The target was a nuclease from Actinomycetes, possibly a single domain of the full protein. The site combined an exposed strand edge, neighbouring hydrophobic side chains and several polar loops.

Target sequence: MLKVVDGDTIDILDDVRKRLRLRLIGLDTPETKKPGYTIGCFGPEASDFARNTLQGKRVALVTDPSQETHDRYGRTLAFVILPDGTNYSVAAVKGGYAHAYVFGHKPSMYANEIAAAEQDAKNAGRGLWGPPCYGATESVPRQ

Starting 78-residue minibinder: DERRRRYLEEIAEFFLEFFENARKNNPDFDPEEFREALRKFVENPDDGKNVDVFADDDFIIFRFKLGGGRILFFVIPR

In silico complex, binder last:
């Protein structure tokens, strides 16, 4: 049911209707859809993880009062909570599918937990922290 | 009718269970505020004051506006 645009951007409704495009708070996945740029290392894996974890599931979206409700692109800023109570941003970062991210120096209500999950993934060499990326996931302009 | 009300009461039980699980990582959620909003929704599902409902062929979204500027959406695949 969810359409994964990339690992940190999810459409609940399709692009034509554009009723709810979600930008996940607290994480930044390697870029896969930027025109003229390379696909960031582990980007497809991050998108697959989002799809495998969220697609077809009942989920809750929770806004954070410390953040804007929408970003400058009109995306809804929220956390995704799974039926078992798992915060998806924490799980994705802990698995090495995303970097921890704080927008505009405004830590979210879960910024510390997400940062700890990132350190745990780094220490274990999980996902994007292992080979071949070793943490280097930057998308660059194509030649 | 009573069939619709029974369905709404059953899905309300799911929302309550989901909400309690969500509180594990969201301790600032006010359970009494949510229970009251849900009760009002079940009693008058069409008034739009407590819960907005958005639906298409693929899913139904229930949007609850909670205190403190928080918004909770339940996304239910159809």
């Amino acid at each position: 049911m969810l359409k994964v645009v990339d690992g940190d951007t999810i459409d609940i409704l399709d692009d034509v209707r554009k009723r709810l495009r979600l930008r996940l708070i607290g994480l930044d996945t390697p870029e896969t859809k930027k025109p003229g740029y390379t696909i960031g290392c582990f980007g497809p894996e991050a998108s697959d993880f989002a799809r495998n974890t969220l697609q077809g599931k009942r989920v809750a979206l929770v806004t954070d009062p410390s953040q804007e409700t929408h970003d400058r692109y009109g995306r809804t800023l929220a956390f995704v909570i799974l039926p078992d109570g798992t915060n998806y941003s924490v799980a994705a970062v802990k698995g090495g599918y995303a970097h921890a991210y704080v927008f505009g120096h405004k830590p979210s209500m879960y910024a510390n937990e997400i940062a700890a999950a990132e350190q745990d993934a780094k220490n274990a060499g999980r996902g994007l922290w292992g080979p071949p990326c070793y943490g280097a996931t930057e998308s660059v302009p194509r030649q | 009718d009573e069939r619709r009300r029974r369905y709404l009461e059953e899905i309300a039980e799911f929302f309550l269970e989901f909400f309690e699980n969500a509180r594990k990582n969201n301790p600032d959620f006010d359970p009494e505020e949510f229970r009251e909003a849900l009760r009002k929704f079940v009693e008058n599902p069409d008034d739009g004051k407590n819960v907005d409902v958005f639906a298409d062929d693929d899913f139904i979204i229930f949007r609850f506006k909670l205190g403190g500027g928080r918004i909770l959406f339940f996304v239910i695949p159809r």

The binder's third strand paired with the target's backbone at V59, L61 and T63, while its first helix lay against target R58, I81 and P83. All structures and binding effects here were computed, and none was tested experimentally. Mutations always refer to the binder, and each round was compared with the parent sequence, the best design up to then.

## Round 1

With F14->W, D56->W and P77->V, the design underperformed badly in silico. F14 had touched target R58, and P77 the target's G56–R58 loop. The tryptophans may have been too bulky, but no reliable pose emerged to show this.

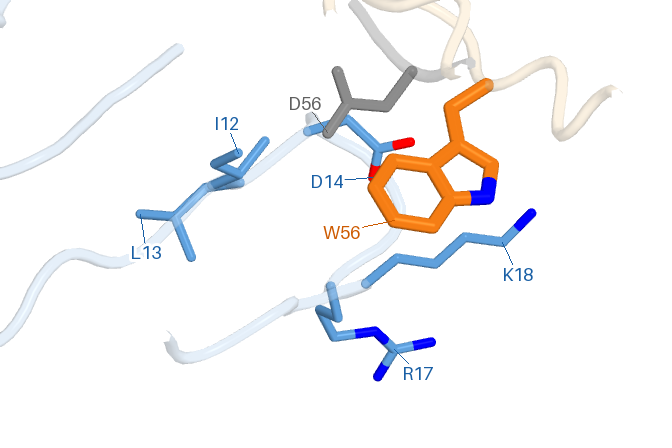
D56->W near target L13 and D14, with the old side chain gray, the new one orange and target residues blue. Here and below, any dashes link polar atoms that lie close in one sampled model; the text follows the consensus of the predictions, so the two can differ.

## Round 2

F18->Y, K24->N and F59->R made the modelled interaction much weaker, leaving no dependable pose. F18 had sat among target V59, A60, I81, L82 and P83, and F59 against target M1 and I12. A hydroxyl or charge plausibly suited these nonpolar surfaces poorly.

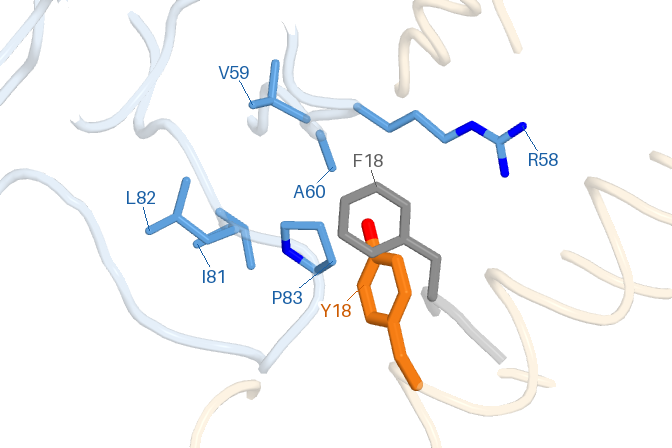
F18->Y overlaid on the parent's pose, near target V59, I81 and P83.

## Round 3

A22->H outperformed the parent sequence in silico and was kept. The helix alanine had only grazed target I81 and G85. Histidine packed against both and against target Y110, hydrogen bonding to Y110 and the G85 backbone. Its reach probably helped, although binder N26 lost Y110.

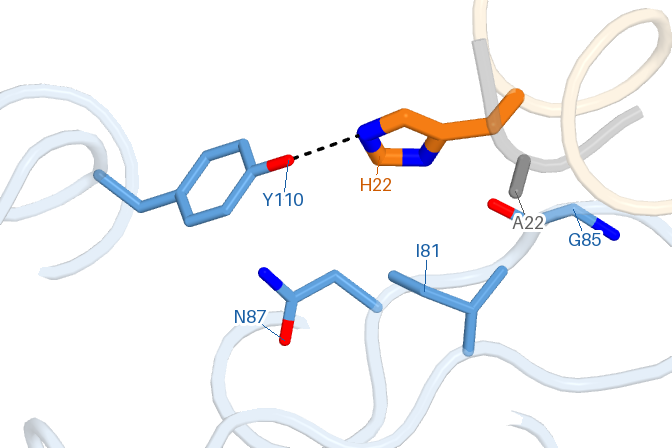
A22->H beside target I81, G85 and Y110.

## Round 4

The modelled interaction became far weaker with N21->V, L72->V and F74->L. Valine could not replace N21's hydrogen bond to the target P83 backbone. Binder L74 still touched target A60 and V72 gained V62, but binder F18 lost several contacts, suggesting disturbed helix packing.

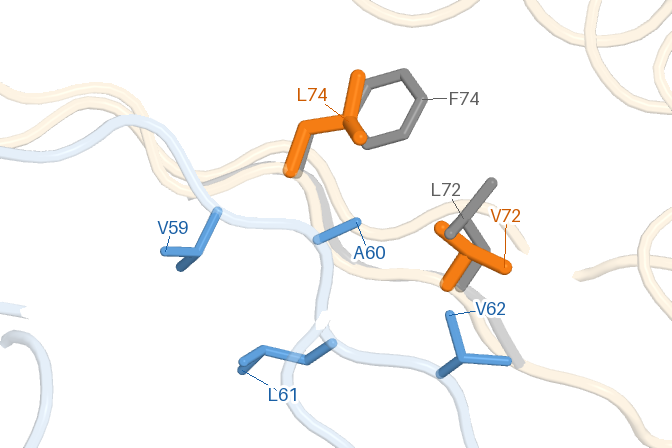
F74->L and L72->V opposite target A60 and V62.

## Round 5

R70->T, L72->V and I76->D underperformed heavily in silico, with no trustworthy pose. R70 had bonded to the target T63 backbone, and I76 had rested on target R58. Threonine's short reach or aspartate's poor fit to strands could have contributed.

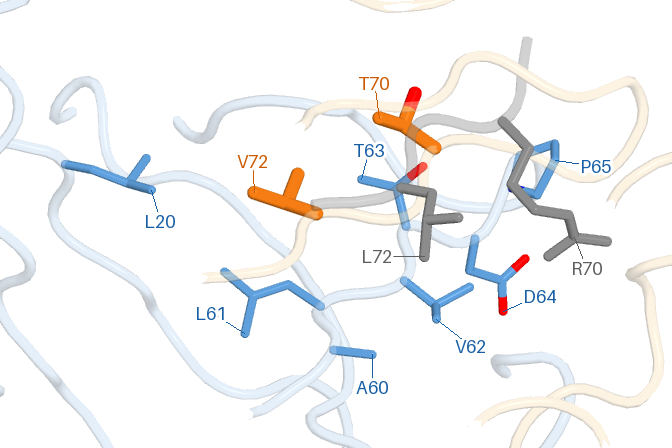
R70->T and L72->V overlaid on the parent's pose, near target V62, T63 and P65.

## Round 6

Combining F29->M, A55->K and F73->M left the modelled interaction much weaker. M73 kept its backbone pairing and packing with target L61 but lost target L20 and T76, perhaps for want of a broad ring. Neither M29 nor K55 held a lasting contact.

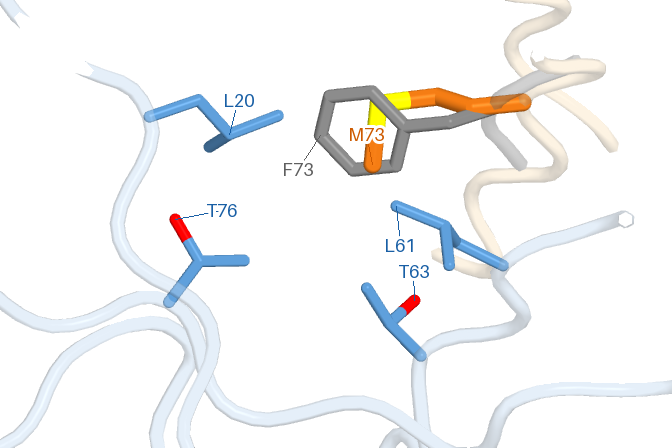
F73->M among target L20, L61 and T76.

## Round 7

F54->L, V75->L and I76->M fell far short of the parent sequence in silico, and the pose became uncertain. V75 had paired with target V59 and nestled against I12 and L61. Losing the strand-favoring branched residues at binder positions 75 and 76 may have loosened this edge.

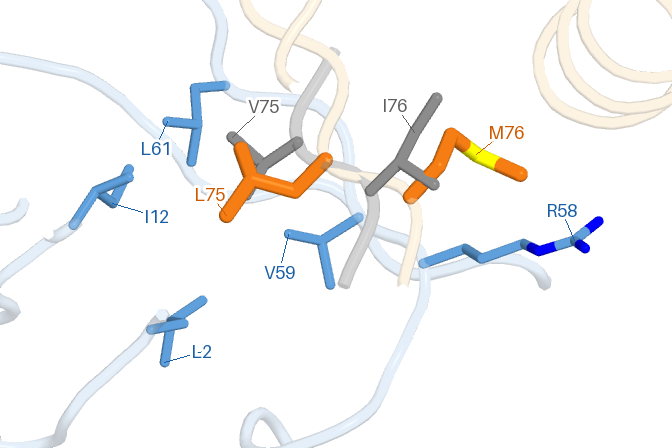
V75->L and I76->M near target I12, R58, V59 and L61.

## Round 8

A much weaker modelled interaction followed F14->L, F59->I and F73->L. The rings had covered target R58, the M1/L2/I12 patch and the L20/L61/T76 patch, respectively. Without a credible pose, no single loss could be blamed.

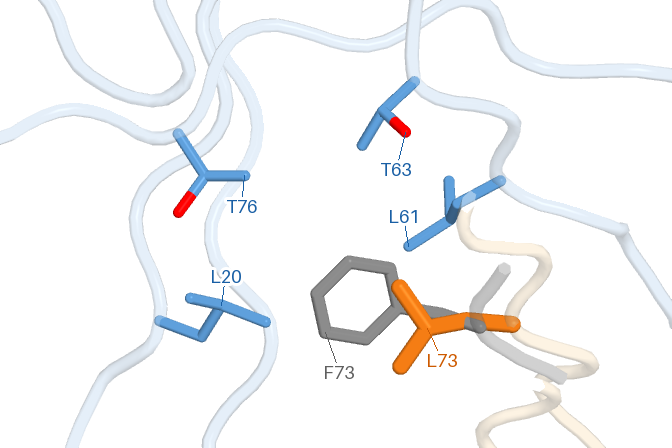
F73->L near target L20, L61 and T76.

## Round 9

H22->V, G68->H and F73->Y made the modelled interaction stronger and were carried forward. V22 kept target I81 but gave up histidine's hydrogen bonds, Y73 retained target L61, and H68 merely brushed target P65. Elsewhere, binder F14 gained P83, F18 regained A60 and N25 reached Y110, while F15 lost its contacts. The helix may have settled better, though no mutation could be credited alone.

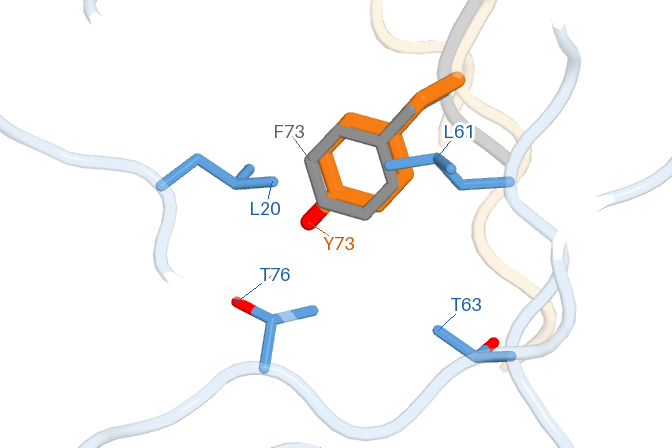
F73->Y beside target L20, L61 and T76.

## Round 10

R70->T alone underperformed sharply in silico. Arginine had hydrogen bonded to the target T63 backbone and lain against P65 and M109, whereas threonine scarcely reached the surface. A long side chain with a donor tip apparently secured this end of the strand.

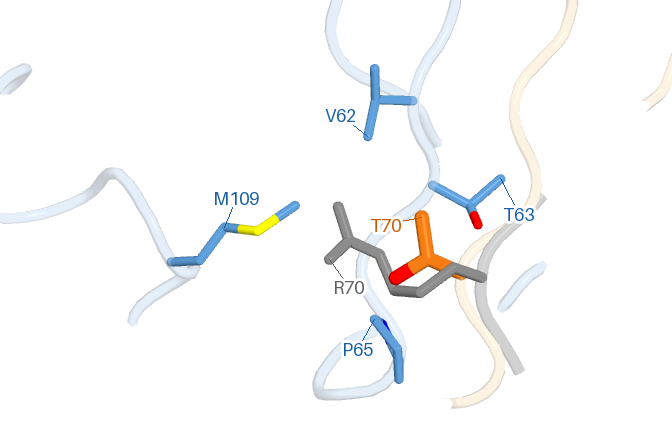
R70->T near target T63, P65 and M109.

## Round 11

On its own, F74->L made the modelled interaction far weaker. Leucine only skimmed target A60, where the ring had packed. Binder F14, F18 and N25 also lost P83, I81 and Y110, respectively, so the ring probably helped support the helix.

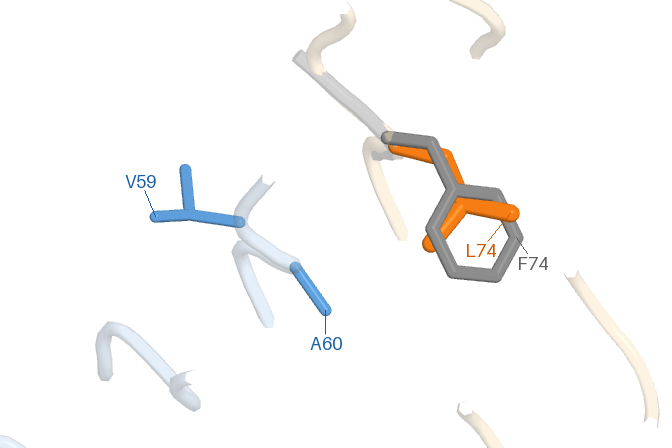
F74->L opposite target V59 and A60.

## Round 12

The variant carrying D56->A, R70->K and P77->E underperformed in silico. K70 retained target P65 but lost M109 and the T63 hydrogen bond, while A56 shifted from target L13 to D14. E77 formed a salt bridge with target R58 but released G56 and K57. The new charge pair evidently did not offset the losses.

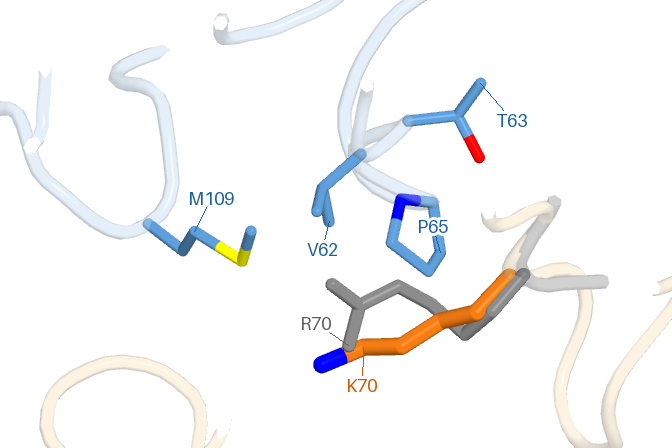
R70->K near target T63, P65 and M109.

## Round 13

I11->L, F59->I and G69->Q outperformed the parent sequence in silico and replaced it. I59 kept target M1 and I12 but lost L2, and binder D56 gained a hydrogen bond to the M1 backbone. L11 and Q69 stayed peripheral. Isoleucine may have suited the second strand, but the contacts did not establish why the design improved.

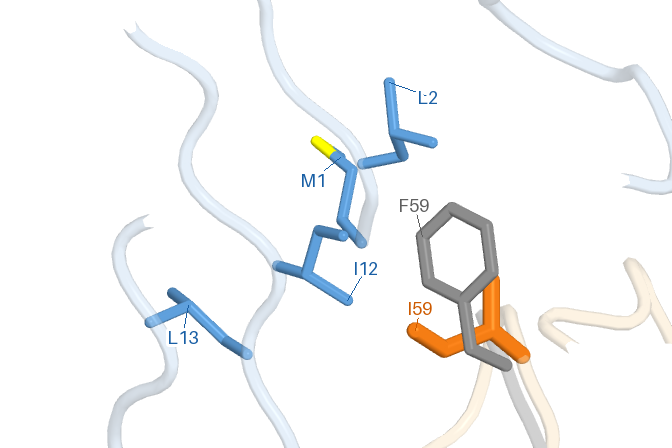
F59->I beside target M1, L2 and I12.

## Round 14

With N21->Q, R70->T and L72->I, the modelled interaction grew much weaker. Q21 touched target D84 and G85 but missed the P83 hydrogen bond. I72 gained target V62, while T70 again lost arginine's contacts, a change already costly by itself.

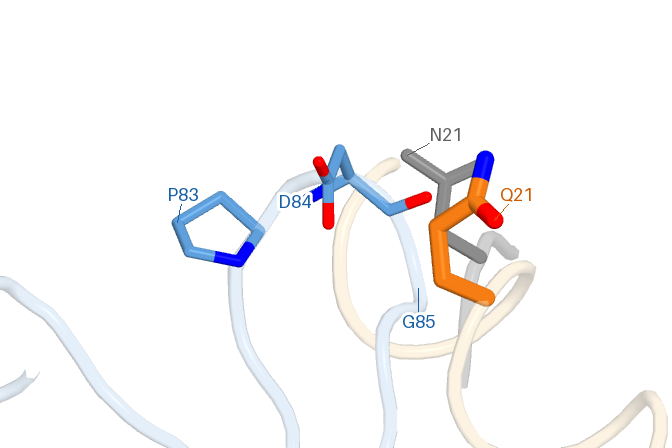
N21->Q beside target P83, D84 and G85.

## Round 15

L11->E, D56->M and L72->M underperformed by a wide margin in silico. E11 made a salt bridge with target R58 and M72 reached V62. M56 lost the M1 hydrogen bond, though binder D58 picked one up. Binder I71 and V75 lost packing on T63 and I12, hinting at a less snug strand.

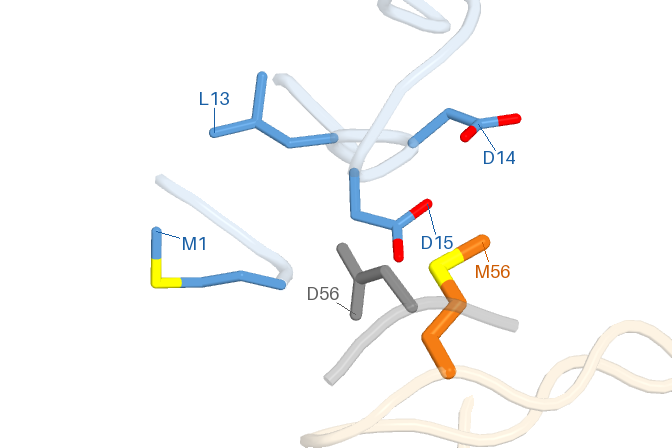
D56->M near target M1, L13 and D14.

## Round 16

The single mutation F18->L made the modelled interaction far weaker. Leucine held none of the ring's contacts with target V59, A60, I81, L82 and P83. Hydrophobicity alone seemed insufficient without phenylalanine's size and flat shape.

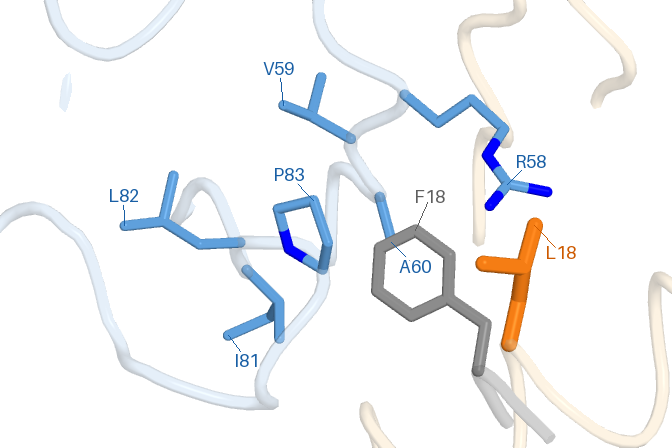
F18->L facing target V59, A60, I81, L82 and P83.

## Round 17

Together, N21->I, D52->N and R70->I underperformed in silico. Neither isoleucine side chain could donate a hydrogen bond, and the bonds to target P83 and T63 disappeared, a likely cost. I70 still packed against target P65, while binder position 52 stayed off the interface.

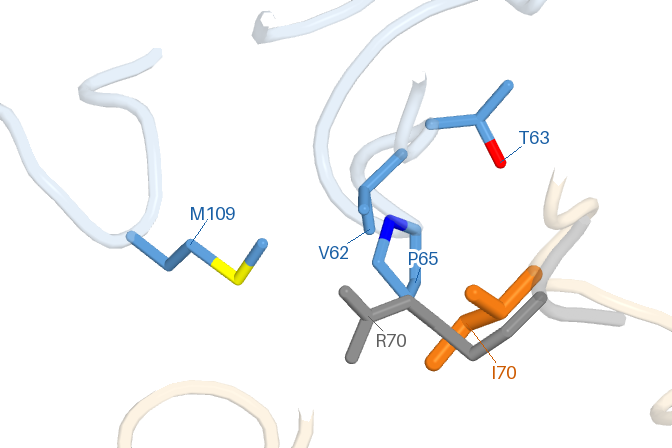
R70->I near target T63, P65 and M109.

## Round 18

N21->R left the modelled interaction essentially unchanged and was not adopted. Like asparagine, arginine bonded to the target P83 backbone and lay against D84. Keeping that bond appeared to matter more than adding charge.

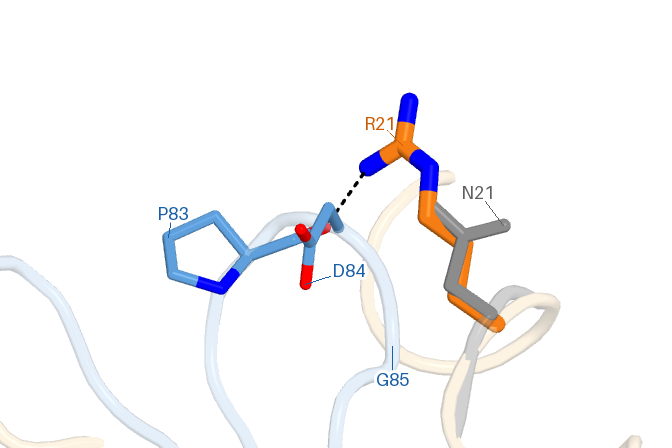
N21->R beside target P83 and D84.

## Round 19

For R63->Y, I71->L and Y73->F, the modelled interaction was much weaker and no pose was convincing. I71 had paired with and packed against target T63, whereas binder R63 had no stable contact. Phenylalanine at 73 had worked in earlier parents, casting some suspicion on the other mutations.

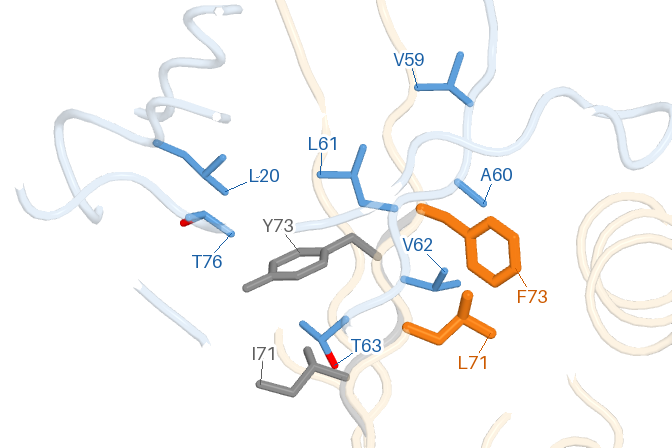
Y73->F and I71->L overlaid on the parent's pose, near target L20, L61 and T63.

## What the predictions favor

The best design came from round 13 and far outperformed the start in silico, with a confidently predicted interface. It carried I11->L, A22->V, F59->I, G68->H, G69->Q and F73->Y.

Final sequence: DERRRRYLEELAEFFLEFFENVRKNNPDFDPEEFREALRKFVENPDDGKNVDVFADDDIIIFRFKLGHQRILYFVIPR

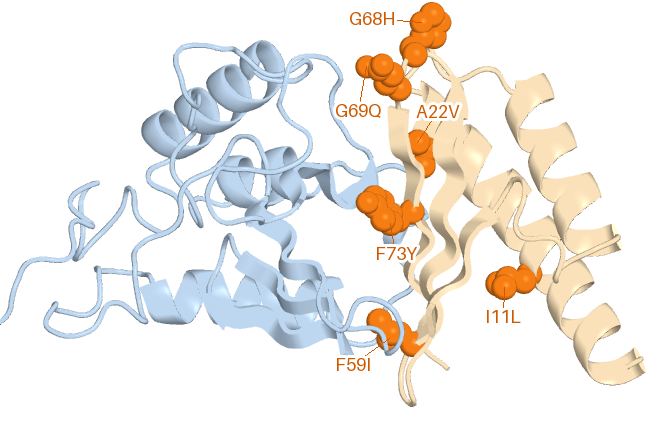
The final complex, with the target pale blue, the binder pale orange and side chains changed from the start as orange spheres.

The predictions favored a binder strand pairing I71, Y73 and V75 with target T63, L61 and V59. Branched residues at 71 and 75 and an aromatic ring at 73 persisted throughout, although their replacements were only tried in combinations. The clearest side-chain preferences came from single mutations: phenylalanine at 18 for the target's V59/A60/I81/L82/P83 patch, phenylalanine at 74 over target A60, and arginine at 70 reaching target T63, P65 and M109.

Around that core, the models favored a donor at binder 21 able to reach the target P83 backbone, either asparagine or arginine. Hydrophobic binder residues at 59 and 61 covered target I12, with 59 also reaching M1, while binder N25 and N26 bonded to target Y110.

The results argued against leucine at 18 or 74 and against shortening R70. New salt bridges to target R58 and extra packing on target V62 from binder 72 appeared only in combinations predicted to bind more weakly, so neither looked worth trading for established contacts.